# A nanobody interface with the BRCT domain of BRCA1-associated RING domain protein 1

The target was the BRCT domain of BRCA1-associated RING domain protein 1 from Arabidopsis thaliana.

Target sequence: NKPKLFEGLKFYFFGDFYKGYKEDLQNLVKVAGGTILNTEDELGAESSNNVNDQRSSSIVVYNIDPPHGCALGEEVTIIWQRANDAEALASQTGSRLVGHTWVLESIAGYKLHPVI

Starting nanobody, numbered sequentially along the chain: EVQLVESGGGLVQPGGSLTLSCAASGFSFSILLGAWYRQAPGKKRELVAGILPDGRTGYMDSVKGRFTISRDNAKNSVYLQMNSLRAEDTAVYYCATLVRILADNLLLDHDKILWGQGTLVTVSS

Predicted structure:
């Protein structure tokens, strides 16, 4: 059998997502062969496996969608603050960082998509 | 080389104005988020303003009405117009974007905030 798209990858969904949407995304990750991490400690524990600057199999996923019900302009600042917080977590744990749309685009194309 | 280069910083009196520029090279800024951050001495780097690919903008309360973020996709640049400057605006200003790079073989380059080197703005008499 062929390896699944996300086989060997571990995903931690960080920050706020619309109710039910996080769970839907996590289910898609599982179907694609990925493992869901439920706590930040699982990121930290994984990062302690390496004594060198080696890439981790763990991925921090954050929400890039504008939040609902915000005053004009707040959606932009919230998006940037989410990205900054997610990057801090990824850096602290040696994890990779993606926006949630990376998950959707990768599954839709059955490949890890490049930046264009 | 993929980089952001800020310019336009300098010394200005309170009440004055400056325009900061951020030019991207090695990638297209037009499809990416843009932001300006600043870091005052002894403080954490903080968001100032952000801009989305569709042109929507947002500002932190401390700069609303005084600062304007904009983009010029033909010049592959993002700008920060700073008016009515105050001493508390003194900081190193950093341009930022989110860059996503994917590897074909599951060796993912991180989607990270790409930071410029910074440009110093000093507001003093």
């Amino acid at each position: 059998n062929k390896p699944k798209l996300f086989e060997g990858l571990k995903f931690y969904f960080f920050g706020d997502f619309y109710k039910g949407y996080k769970e839907d995304l996590q289910n898609l990750v599982k179907v694609a062969g990925g493992t869901i991490l439920n706590t930040e400690d699982e990121l930290g524990a994984e990062s302690s496996n390496n004594v060198n600057d080696q890439r981790s199999s763990s991925i921090v996923v954050y929400n890039i969608d504008p939040p609902h019900g915000c005053a004009l302009g707040e959606e932009v600042t919230i998006i940037w603050q989410r990205a900054n917080d997610a990057e801090a977590l990824a850096s602290q744990t040696g994890s990779r960082l993606v926006g949630h749309t990376w998950v959707l685009e990768s599954i839709a194309g059955y490949k890890l998509h490049p930046v264009i | 080389e993929v980089q952001l280069v800020e310019s336009g910083g300098g010394l200005v009196q309170p009440g004055g104005s400056l325009t900061l520029s951020c030019a991207a090279s090695g990638f297209s800024f037009s499809i990416l988020l843009g932001a300006w951050y600043r870091q005052a001495p002894g403080k954490k780097r903080e968001l100032v303003a952000g801009i989305l690919p569709d042109g929507r903008t947002g500002y932190m309360d401390s700069v609303k009405g005084r600062f304007t973020i904009s983009r010029d996709n033909a010049k592959n640049s993002v700008y920060l117009q700073m008016n009515s400057l105050r001493a508390e605006d003194t900081a190193v200003y950093y341009c930022a974007t989110l860059v996503r790079i994917l590897a074909d073989n599951l060796l993912l380059d991180h989607d990270k905030i790409l930071w410029g080197q910074g440009t110093l703005v000093t507001v003093s008499s």

The effect of each change was inferred from how a predictive model rated the interface, so structures and outcomes alike were computed rather than measured.

## The face against the target helix

The first round changed I to H at position 113, in the binder's CDR3, and the variant ranked far below the starting design, which remained the baseline. The isoleucine had rested against W80, N84 and E87, on successive turns of a target helix. With histidine, the nanobody could not be placed reliably. A flat, polar ring was probably a poor substitute for a branched hydrocarbon on this surface.

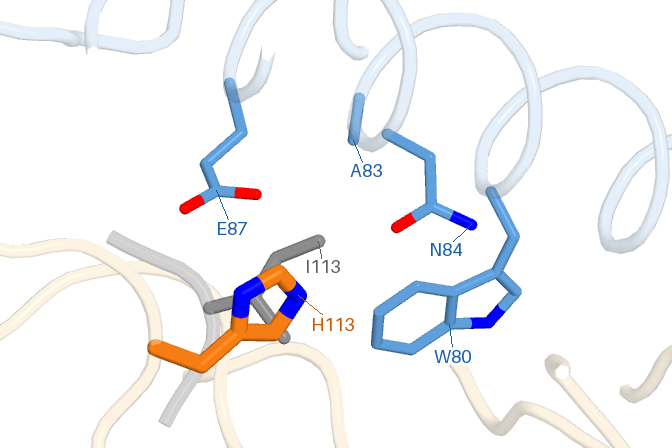
I to H at position 113, with the old side chain in gray, the new one in orange, and target W80, A83, N84 and E87 in blue. These views use one predicted model apiece and draw its polar contacts as dashes; the text goes by what most predictions agree on, which may be fewer bonds.

Round two, I to V at position 113, was also predicted to weaken binding greatly. Again no dependable complex emerged. Valine keeps the branching and nonpolar character of isoleucine but is one carbon smaller, which suggested that reach mattered here as well as hydrophobicity.

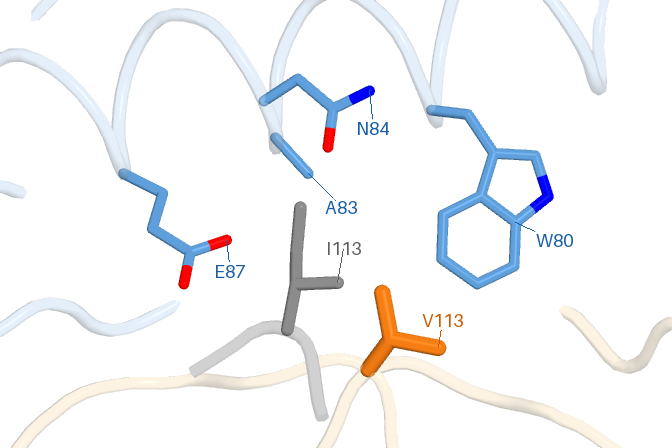
I to V at position 113, beside target W80, A83, N84 and E87.

In round three, G to L at position 58 of CDR2 underperformed severely in silico. The glycine had only grazed target G73, V76 and T77, yet replacing it left the binding mode uncertain. Its value may have lain in the absence of a side chain, allowing a close approach to the start of the helix.

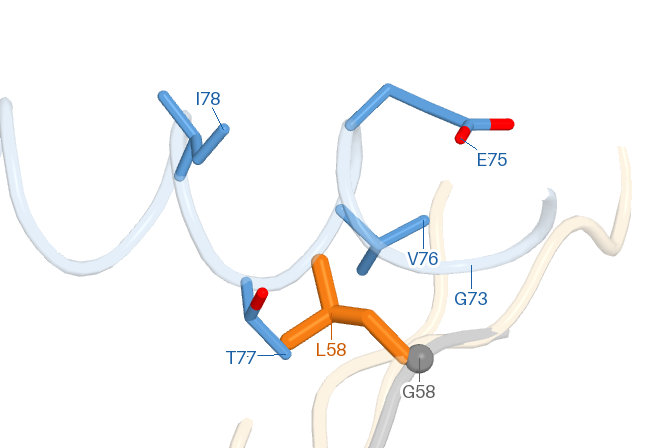
G to L at position 58, overlaid on the earlier pose, with target G73, E75, V76, T77 and I78.

## CDR3 along the target strand

Round four changed D to L at position 111 and was predicted to strengthen binding, making this variant the baseline. The aspartate had made only glancing contact with target L97, V98 and G99. Leucine packed against L97 and V98, and its backbone formed a hydrogen bond with that of L97. Exchanging a charge for a hydrocarbon plausibly let CDR3 settle against this nonpolar stretch of strand. Elsewhere, binder L33 gained contact with target I79, and binder Y37 a hydrogen bond to target N84.

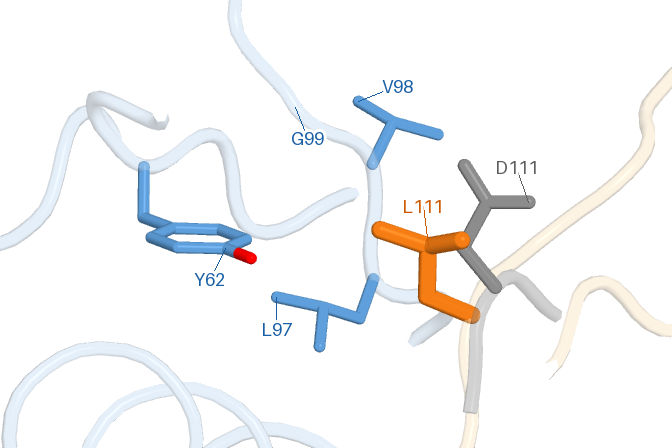
D to L at position 111, with target Y62, L97, V98 and G99.

Round five, D to N at position 109, ranked far below the new baseline and was discarded. The aspartate had hydrogen-bonded to target W102 and touched V115, whereas asparagine simply lay against W102. The pose shifted: binder L33 and R100 lost contact with target I79 and V115, respectively. Binder Y37 traded its bond to target N84 for one to the backbone of target W80, a residue that binder L98 now also met. The lost bond to W102 may have contributed, but its effect could not be separated from the wider rearrangement.

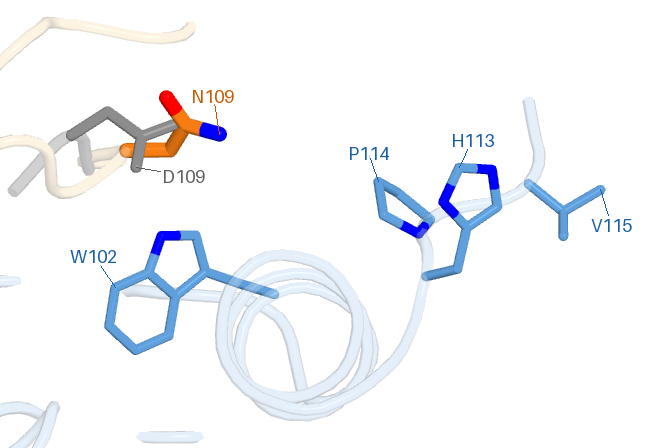
D to N at position 109, with target W102, H113, P114 and V115.

## Around target W80 and the start of its helix

In round six, L to D at position 33 of CDR1 left the ranking essentially unchanged, and leucine was retained. Aspartate kept the contact with target W80 but not that with I79. Binder L107 gained packing against target L5, while binder Y37 lost its bond to target N84 and binder L108 parted from target R96. Position 33 thus appeared to tolerate a charge, although gains and losses may have offset each other.

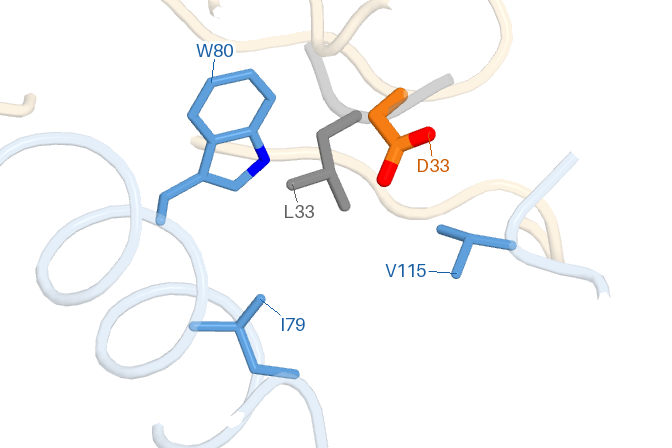
L to D at position 33, with target I79, W80 and V115.

Round seven changed I to L at position 51 of CDR2; it ranked lower and was dropped. Both residues only brushed target V76 and W80, so their own contacts did not explain the result. Binder L33 lost its contact with target I79, and binder Y37 its bond to target N84, hinting at an indirect effect through the nanobody's internal packing. Similar losses had, however, been tolerated in round six.

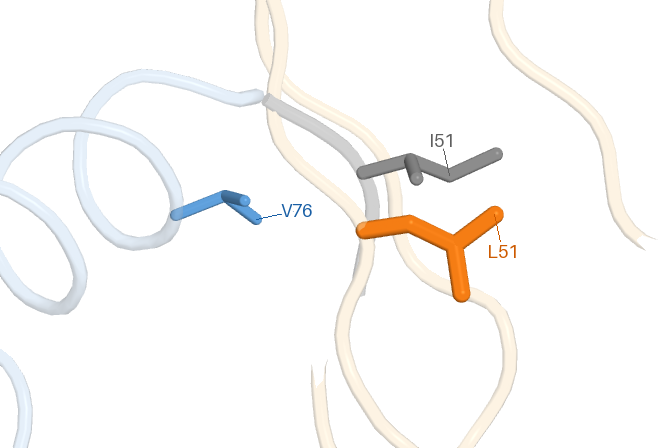
I to L at position 51, near target V76.

A large weakening of binding was predicted for round eight, A to L at position 35 of CDR1. The alanine had lain directly against target W80, and the variant had no reliable placement. A methyl group probably left room for the broad indole ring that leucine did not.

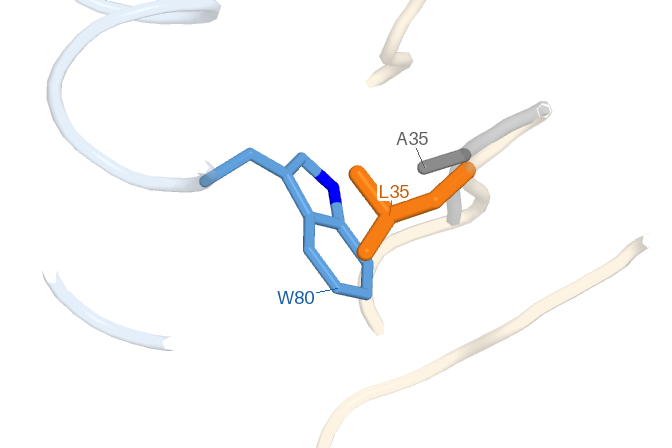
A to L at position 35, superimposed on the earlier pose, with target W80.

Round nine, G to Y at position 58, ranked far lower than the baseline. The light contacts with target G73, V76 and T77 again gave way to an ill-defined complex. Aromatic and aliphatic replacements had now fared alike, consistent with either a lack of space or a need for glycine's backbone flexibility.

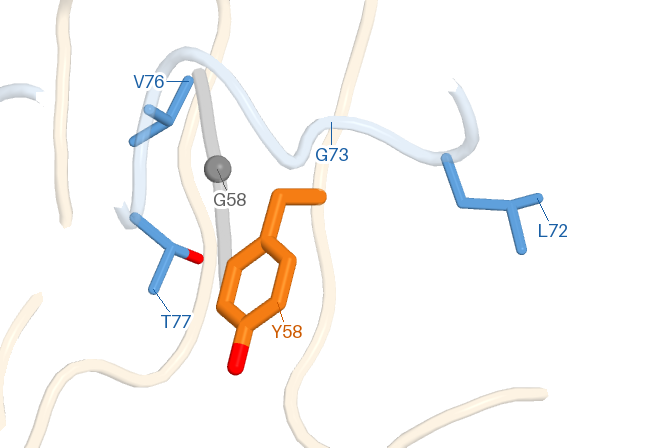
G to Y at position 58, with target L72, G73, V76 and T77.

In round ten, A to I at position 96 of CDR3 underperformed in silico by a wide margin. Like binder A35, this alanine had supported target W80, and enlarging it likewise left no trustworthy pose. The two alanines seemed to form the floor of a recess for the tryptophan.

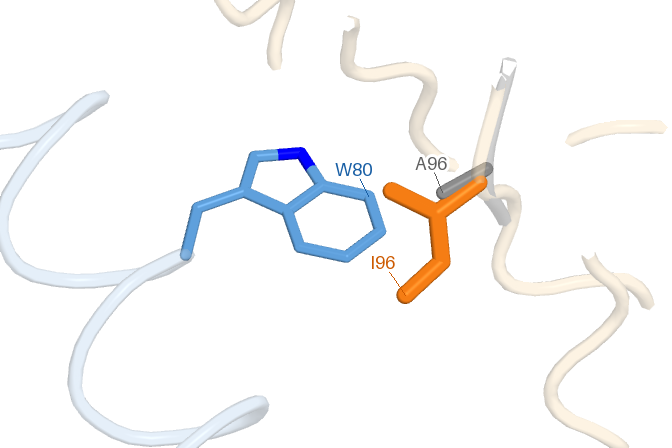
A to I at position 96, overlaid on the earlier pose, with target W80.

Round eleven changed R to G at position 56 of CDR2 and was predicted to weaken binding sharply. The arginine had formed a salt bridge with target E75, and without it the nanobody's position was uncertain. The charge pair probably secured this edge of the interface, although glycine may also have loosened the loop.

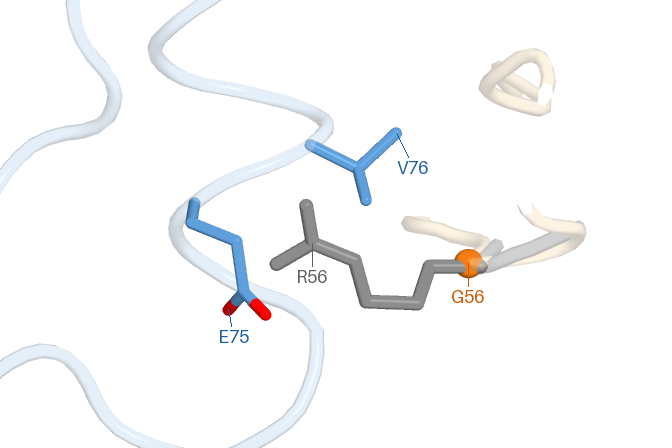
R to G at position 56, superimposed on the earlier pose, with target E75 and V76.

Round twelve combined G to V at position 34 with I to T at position 101 and ranked far lower, leaving the round-four design as the baseline. In CDR1, the G34 backbone had hydrogen-bonded to target W80, while I101 in CDR3 had scarcely reached target V115. The variant gave no credible complex. Crowding or backbone strain near W80 was a plausible cause, but neither change was tested alone.

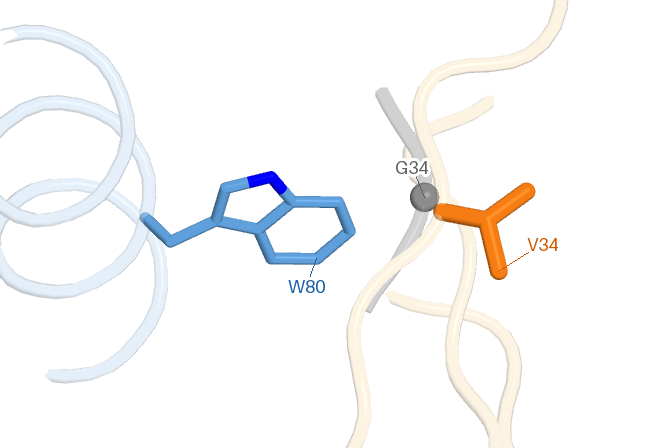
G to V at position 34, beside target W80.

## CDR3 near target R96 and W102

Round thirteen paired D to N at position 109 with H to Y at position 110. The variant outperformed the baseline in silico, and both changes were carried forward. Binder N109 gave up the aspartate's hydrogen bond and only skimmed target R96, V98 and W102. Binder H110 had packed against target R96 and L97, whereas tyrosine merely grazed L97. The pose shifted, and binder R100 and L108 lost contact with target V115 and R96, respectively.

These sparser contacts did not explain the gain. Since the same asparagine alone had been strongly unfavorable on the same baseline, its effect evidently depended on its neighbor, and the aspartate's bond to target W102 was not indispensable. Whether tyrosine would have helped without asparagine was not tested.

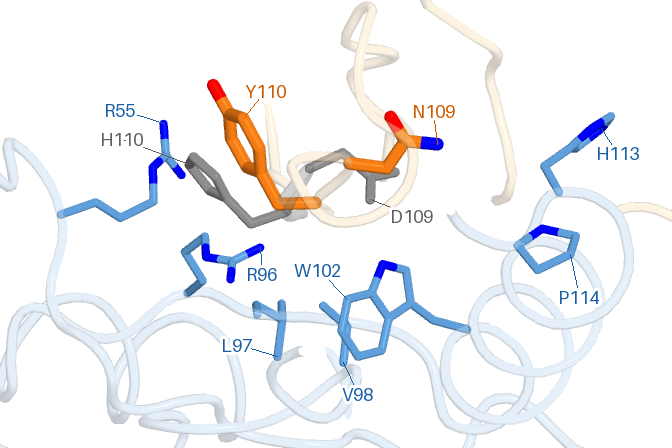
D to N at position 109 and H to Y at position 110, with target residues including R96, L97, V98 and W102.

Round fourteen, L to P at position 106, ranked higher and became the baseline. The leucine had contacted target S106 and made a backbone hydrogen bond to target W102, while proline only lightly touched W102. Direct contacts again offered no explanation. Because proline restricts backbone rotation, it may have favored a loop shape suited to the target.

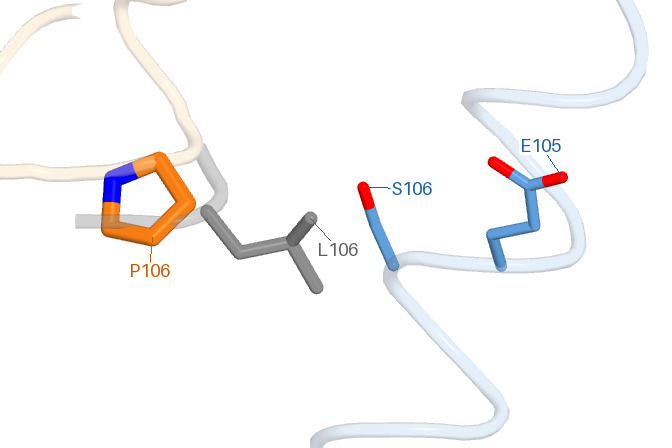
L to P at position 106, with target E105 and S106.

In round fifteen, N to L at position 109 was predicted to weaken binding greatly and was not kept. Leucine retained faint contact with target V98 and W102 but none with R96. The clearer loss was at binder L107, which no longer packed against target L5 or made its backbone hydrogen bond to target R96. Position 109 therefore seemed to act largely through the arrangement of the surrounding loop.

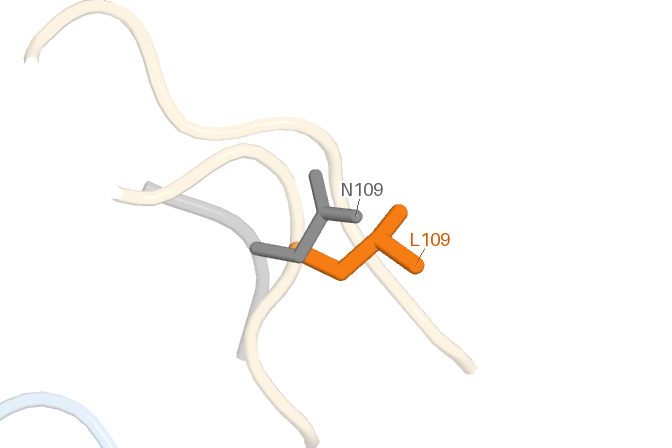
N to L at position 109, with no target residue near enough to be drawn.

## The interface as a whole

The best design was that of round fourteen, which ranked far above the start and had a confidently predicted interface. It carried L to P at position 106, D to N at position 109, H to Y at position 110 and D to L at position 111.

Final sequence: EVQLVESGGGLVQPGGSLTLSCAASGFSFSILLGAWYRQAPGKKRELVAGILPDGRTGYMDSVKGRFTISRDNAKNSVYLQMNSLRAEDTAVYYCATLVRILADNPLLNYLKILWGQGTLVTVSS

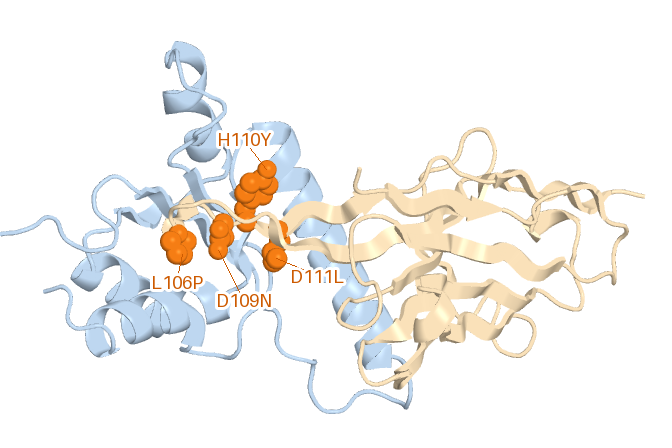
The final complex, with the target in pale blue, the binder in pale orange and side chains that differ from the start as orange spheres.

The predictions favored a binder that enclosed target W80, with small residues at positions 35 and 96, a backbone hydrogen bond from G34, and the larger L33, Y37, L47 and I113 around them. Toward the start of the helix, they favored glycine at 58 and arginine at 56 opposite target E75, with binder L52 and M60 adding nonpolar packing. Along the target strand, they favored leucine over aspartate at 111, with backbone hydrogen bonds from binder L111 and L107 to target L97 and R96, respectively. The adjoining loop ranked best with proline at 106 and with asparagine at 109 accompanied by tyrosine at 110.

The predictions disfavored bulk at binder positions 35, 58 and 96, histidine or valine at 113, leucine at 51 or 109, glycine at 56, valine at 34 combined with threonine at 101, and asparagine at 109 without its neighboring tyrosine.